Substitutions in a minibinder against a bacterial GIY-YIG protein

An exposed strand edge flanked by greasy and charged side chains poses a chemical problem: a binder must cover the nonpolar surface while compensating any polar groups that it cuts off from water. This was the site offered to a 71-residue minibinder by its target, a bacterial GIY-YIG domain-containing protein. All structures and binding effects described here were predicted by computation, and none was measured.

Target sequence: MYYVYILKSKKDNKLYTGSTNDLRRRFKEHNTGKVTSTKYRVPFELIYYEAYKAEKDARDREHNLKLRANALSQLKRRIKISLNN

Starting binder sequence: DVVRAMIRTARENPEIDIIGIYDPERGRLYAADADSLRALARRVRRRGRASAEELRREVERLSERHAREFQ

The two are predicted to dock like this:
């Protein structure tokens, strides 16, 4: 299973988008300061994920969420409640 | 609402196998297999409508089943 996930930093209230094949391990790595790109933004809340059987589908989705404003905007609209808290 | 968001995401994205969304009002993350959410959506369309409470109960059952499988 390949996961595309969204974290919300409780420190800055901003989002982080990532992908992994082990969601529990990666979430723990973020929250224990082991991920360079997010270590100064801990703690994180896991607010959304999607799982795919095919790695390519997960990579394409992550790419679109990071680089295509429309894809991220559509997702934010769907999970608006999760984002506001 | 989180339940409607899960169903919509499953319908609009046929490649997704599992969806998880945090519900801050209930303090939990709901996760369910997307095929079960799509089946629920088809049943709702066939009836013409469903109450928010009916949808919530169905998704909560799907989420509890999924959590048992991944614990």
């Amino acid at each position: 299973m390949y996961y595309v996930y969204i974290l919300k930093s409780k420190k800055d209230n901003k989002l982080y988008t990532g992908s992994t094949n082990d969601l529990r391990r990666r979430f723990k790595e973020h929250n224990t300061g082991k991920v360079t790109s997010t270590k100064y933004r801990v703690p994180f809340e896991l607010i959304y994920y999607e799982a795919y059987k095919a790695e390519k589908d997960a990579r394409d989705r992550e790419h679109n969420l990071k680089l295509r404003a429309n894809a991220l905007s559509q997702l934010k609209r769907r999970i608006k409640i999760s984002l506001n808290n | 609402d989180v339940v409607r968001a899960m169903i919509r995401t499953a319908r609009e994205n046929p490649e997704i196998d599992i969806i998880g969304i945090y519900d801050p009002e209930r303090g939990r993350l709901y996760a369910a297999d997307a095929d079960s959410l799509r089946a629920l959506a088809r049943r709702v369309r066939r009836r013409g409508r469903a109450s928010a409470e009916e949808l919530r109960r169905e998704v909560e059952r799907l989420s509890e089943r999924h959590a048992r499988e991944f614990q």

In the starting model, the binder's first strand ran alongside a target strand, with backbone hydrogen bonds from binder Asp17 and Ile18 to target Ala51, binder Gly20 to target Tyr49, and binder Tyr22 to target Ile47. Each mutant carried a substitution in the binder and was compared with the template, meaning the best design up to that point.

The E12D mutant ranked about the same as the starting template. Glu12, in the binder's first helix, had formed a salt bridge with target Arg78, whereas the shorter aspartate found no lasting partner. Binder Ile21 also lost its contact with target Ile79. Neither interaction appeared essential, and the template was kept.

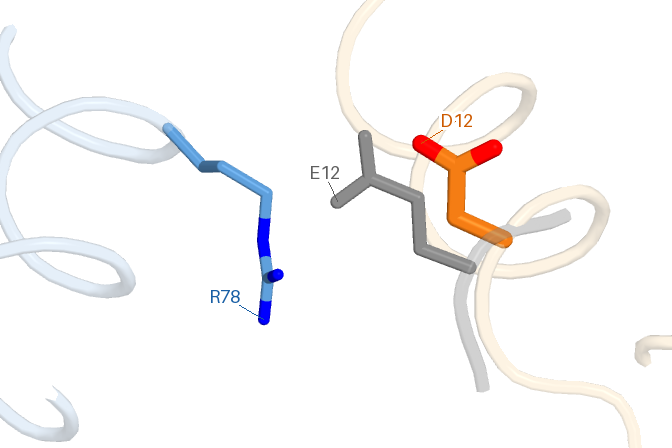
E12D beside target Arg78, with the old side chain in gray, the new one in orange and the target in blue. The close-ups each come from a single predicted structure, whose polar contacts are dashed; the text follows the consensus of the predictions, so the two can differ.

I19F ranked worse. Ile19, in the binder's first strand, had only grazed target Tyr48 and Tyr49, and the mutant could not be placed reliably on the target. The larger ring may have disturbed the strand or the binder's own packing, but there were no dependable contacts to confirm this.

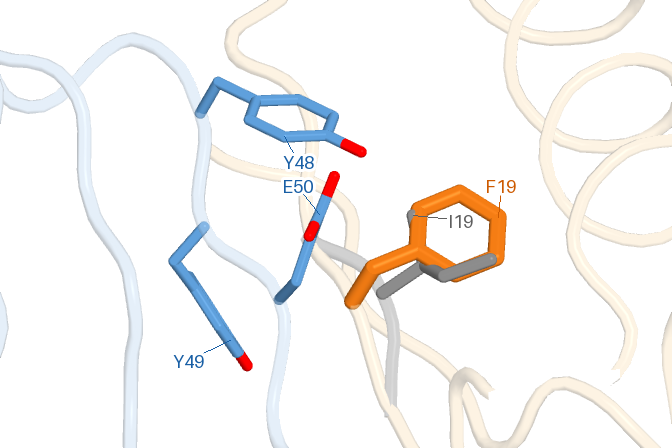
I19F with target Tyr48, Tyr49 and Glu50.

With Y22E, the design also ranked worse. Binder Tyr22 had rested against target Glu45 and Ile47 and hydrogen-bonded to Glu45. Glutamate preserved the packing and strand pairing, but lost that bond and a backbone bond to target Ser82, while binder Asp17 gained one to the backbone of target Lys53. Repulsion between the new carboxylate and nearby target Glu45 was a likely cost.

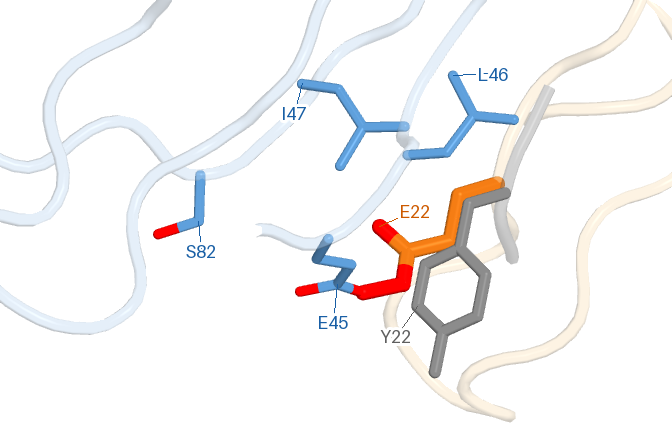
Y22E among target Glu45, Leu46, Ile47 and Ser82.

The I19P substitution ranked far worse. In place of isoleucine's light contact with target Tyr48 and Tyr49, it left no trustworthy model of the complex. Proline lacks an amide hydrogen and restricts the backbone, so it probably distorted the pairing strand. Together with I19F, this suggested a structural role for binder Ile19, whose branched side chain suits strands.

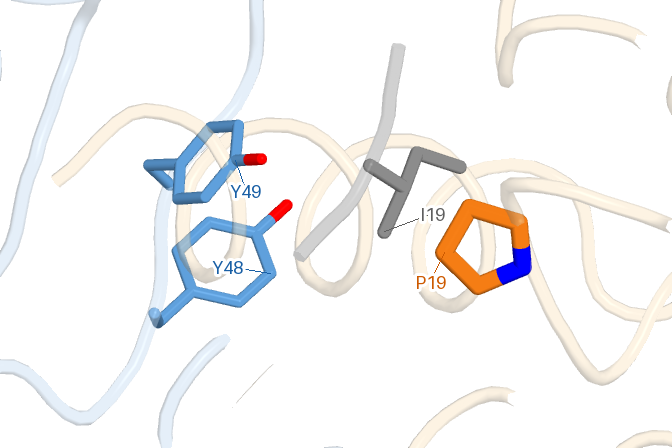
I19P laid onto the template's pose, with target Tyr48 and Tyr49.

G20F likewise ranked far worse than the template. Binder Gly20 had bonded to the backbone of target Tyr49 in the middle of the paired strands, and with phenylalanine the binding arrangement became uncertain. There may have been no room for a large side chain where the chains approached so closely.

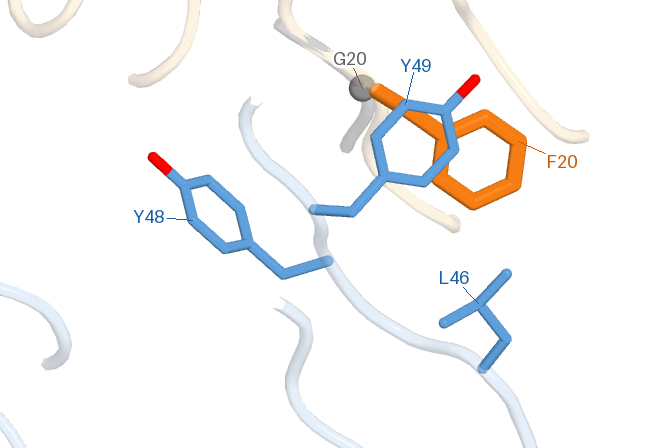
G20F near target Leu46, Tyr48 and Tyr49.

L29V, in the binder's second strand, ranked worse. Leucine had packed against target Leu46 and Tyr49, which the shorter valine scarcely reached. New hydrogen bonds appeared from binder Asp17 to the backbone of target Lys53 and from the backbone of binder Gln71 to target Arg24, but apparently did not offset the poorer coverage of this nonpolar patch.

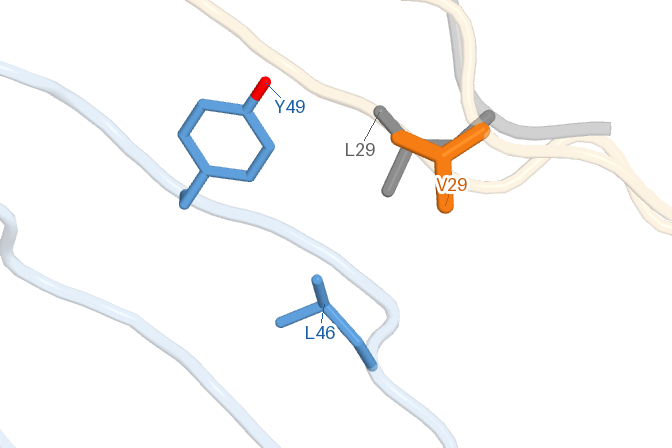
L29V opposite target Leu46 and Tyr49.

L29R ranked roughly level with the template. Arginine still lay against target Leu46 and added a hydrogen bond to its backbone, but gave up the packing with target Tyr49. Binder Tyr22 also lost its bond to target Glu45. The gains and losses may have cancelled, and the starting design remained the template.

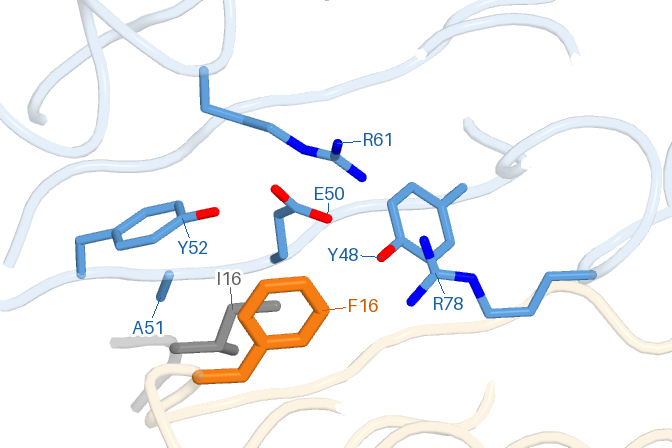
L29R with target Leu46 and Tyr49.

The L29F mutant ranked far better and became the template. Phenylalanine met the same target residues as leucine, Leu46 and Tyr49, but its broad ring plausibly covered them more fully. Elsewhere, binder Arg8 settled against target Arg78, while binder Tyr22 lost its packing and hydrogen bond with target Glu45 and its backbone bond to target Ser82. An improvement despite these losses suggested that filling the nonpolar patch mattered more.

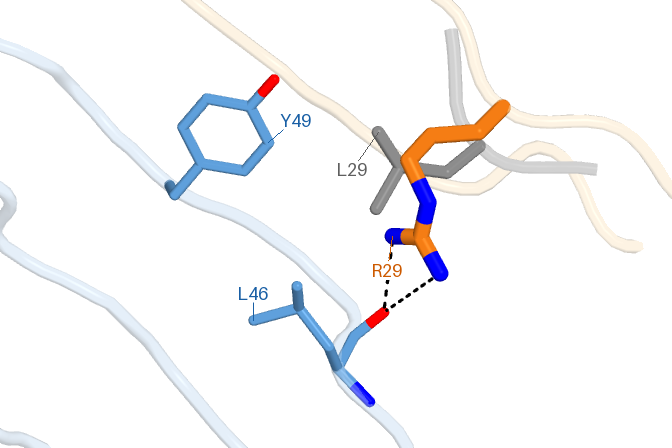
L29F with target Leu46, Ile47, Tyr48 and Tyr49.



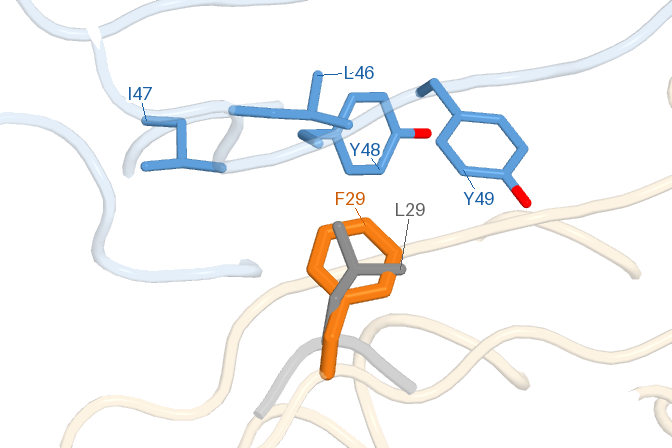
D17A ranked better still and was carried forward with L29F. At the start of the binder's first strand, alanine retained aspartate's contacts with target Met1 and Lys53 and its backbone bond to target Ala51, but could not form the salt bridge to Lys53. One reading was that the bridge had not repaid the cost of partly stripping water from the carboxylate.



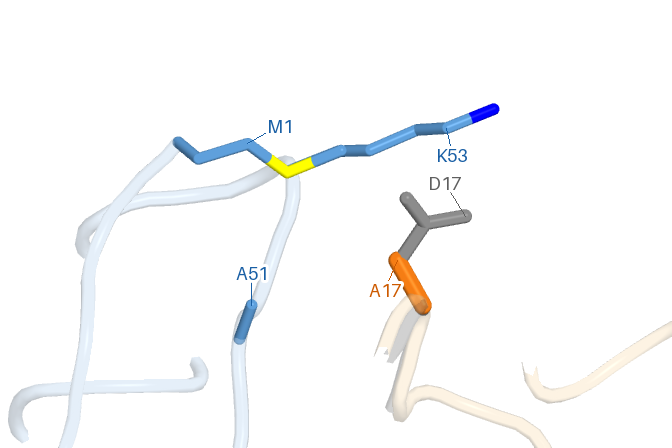
D17A beside target Met1, Ala51 and Lys53.

A17Y left the ranking essentially unchanged, so alanine stayed. Tyrosine touched the same target residues, Met1 and Lys53, and kept the backbone bond to target Ala51. Since small and large neutral residues fared alike, the earlier gain seemed to owe more to removing charge than to reducing size.

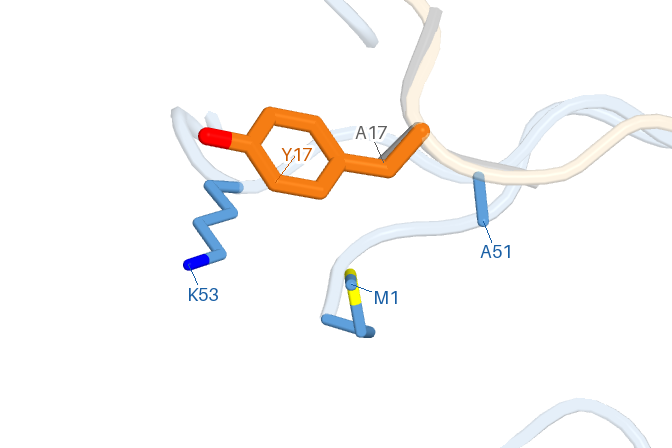
A17Y with target Met1, Ala51 and Lys53.

In the binder's first helix, T9D ranked worse. Threonine had hydrogen-bonded to target Arg78. Aspartate made a salt bridge with that residue and a hydrogen bond to target Tyr48, and binder Glu25 came to rest on target Ile81. These contacts did not explain the decline, although a carboxylate may have been costly to bury in the neighborhood of target Glu50.

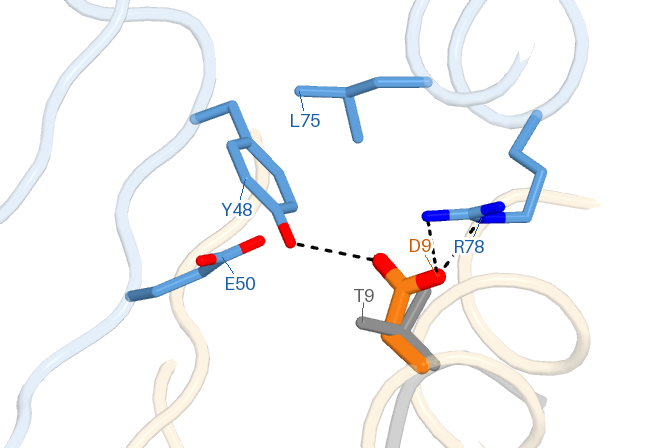
T9D among target Tyr48, Glu50, Leu75 and Arg78.

T9Q ranked better and joined D17A+L29F in the template. Where threonine had bonded only to target Arg78, glutamine hydrogen-bonded to target Tyr48, Glu50 and Arg78 and also leaned on Tyr48. Its longer reach and neutral amide, which both donates and accepts hydrogen bonds, probably suited this mixture of acidic, basic and hydroxyl groups.

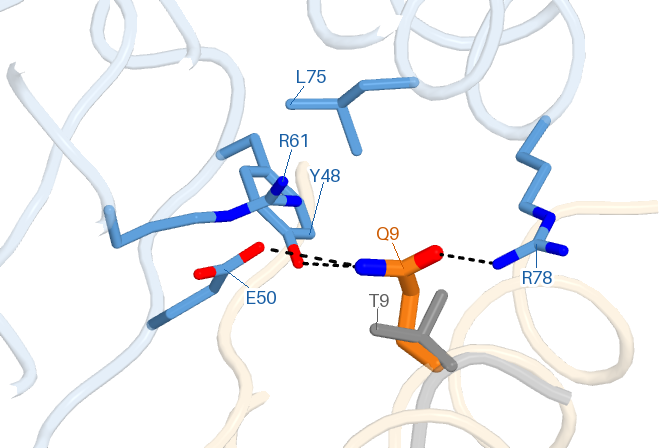
T9Q among target Tyr48, Glu50, Arg61, Leu75 and Arg78.

Repeated on this template, E12D again ranked about the same and was not adopted. This time aspartate preserved glutamate's salt bridge to target Arg78. The outcome was therefore similar whether the bridge survived or broke, implying that it contributed little to predicted binding.

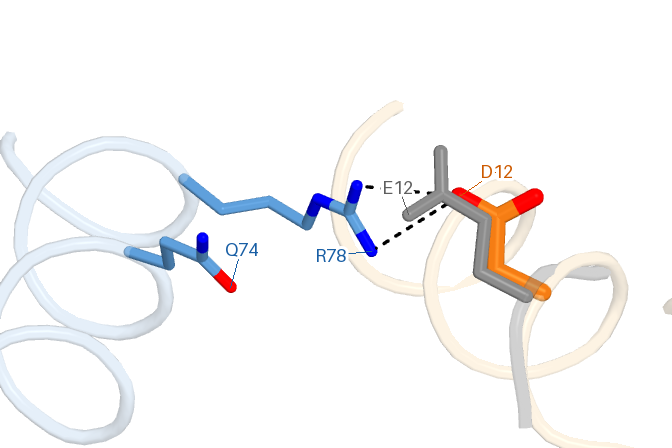
E12D with target Gln74 and Arg78.

E25R made no appreciable difference to the ranking. Glu25, in the loop between the binder's strands, had merely brushed target Ile81, and arginine made no persistent contact. The position probably lay too far toward solvent for its charge to matter.

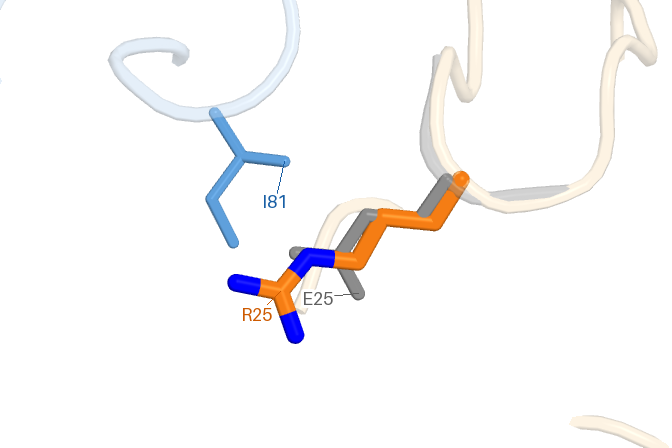
E25R near target Ile81.

The V2P mutant ranked on a par with the template. Both valine and proline sat against target Ile81. Proline is often tolerated at the beginning of a helix, where its missing amide hydrogen is not needed, which could explain the contrast with I19P in the strand.

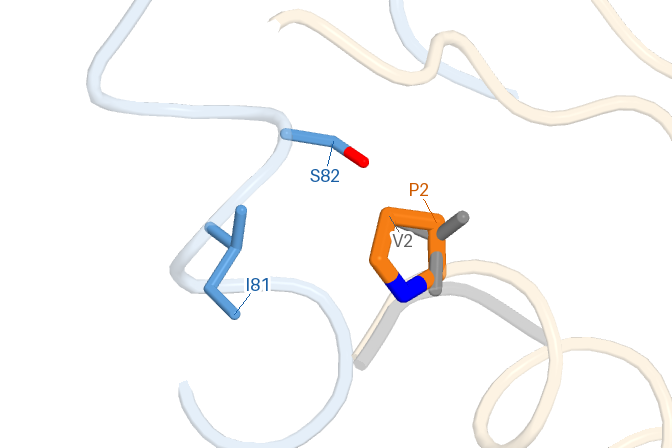
V2P beside target Ile81 and Ser82.

E15R ranked neither clearly better nor worse. In the loop before the binder's first strand, arginine maintained glutamate's contact with target Tyr52 and added a salt bridge to target Asp57. Competition from water may have left that ion pair with little net value.

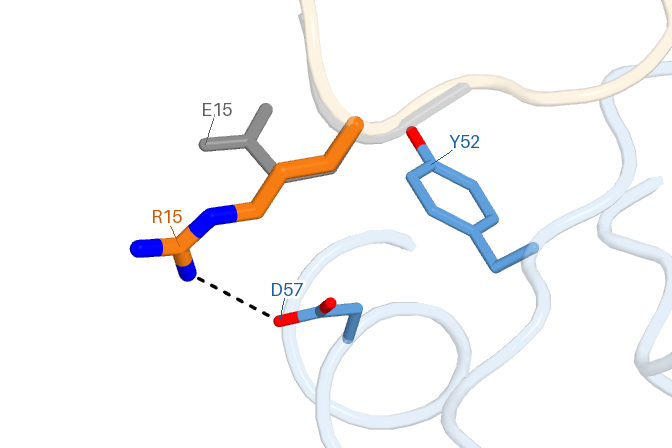
E15R with target Tyr52 and Asp57.

For Y22M, the ranking also held about steady. Methionine reproduced what tyrosine did in this template, packing and pairing with target Ile47 and bonding through its backbone to target Ser82, a contact that had by then returned. The ring and hydroxyl thus seemed dispensable here, consistent with charge having been the trouble in Y22E.

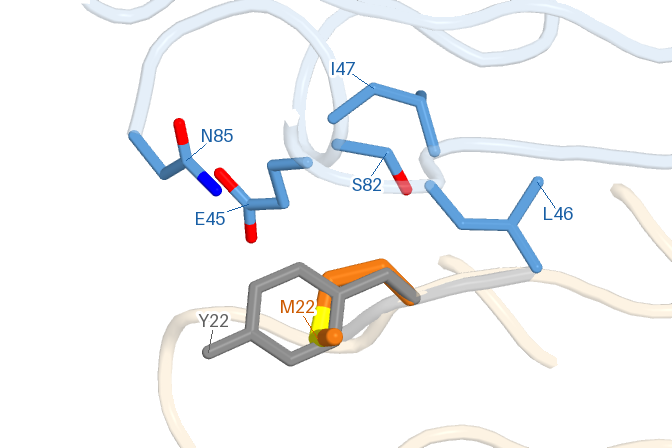
Y22M among target Glu45, Leu46, Ile47, Ser82 and Asn85.

The best design overall was T9Q+D17A+L29F, which ranked far better than the starting binder and had a confidently predicted interface.

Final binder sequence: DVVRAMIRQARENPEIAIIGIYDPERGRFYAADADSLRALARRVRRRGRASAEELRREVERLSERHAREFQ

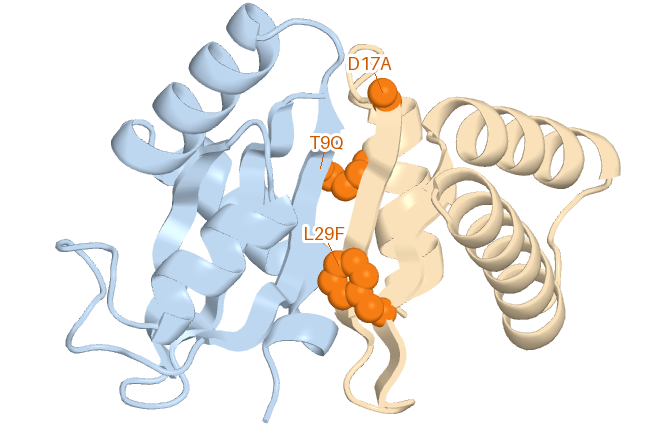
The whole final complex, with the target in pale blue, the binder in pale orange and the side chains changed by T9Q+D17A+L29F as orange spheres.

The predictions favored a binder whose strand, from residue 17 to 22, paired with the backbone of target Ile47, Tyr49 and Ala51, with binder Ile19 and Gly20 left intact. Around that strand, they preferred a broad hydrophobic ring at binder position 29 over target Leu46 and Tyr49, a long neutral amide at position 9 facing target Tyr48, Glu50 and Arg78, and an uncharged residue at position 17. Supporting nonpolar contacts came from binder Ile16 on target Glu50 and Tyr52, binder Ile18 on target Tyr49 and Ala51, binder Ile21 on target Tyr48 and Ile79, and either tyrosine or methionine at binder position 22 on target Ile47.

The predictions disfavored acidic side chains at binder positions 9, 17 and 22, phenylalanine at 16, 19 or 20, proline within the pairing strand, and a shorter side chain at 29. Added salt bridges brought no predicted benefit, so the better prospects lay in covering the nonpolar patch and meeting the mixed polar cluster with neutral hydrogen bonds.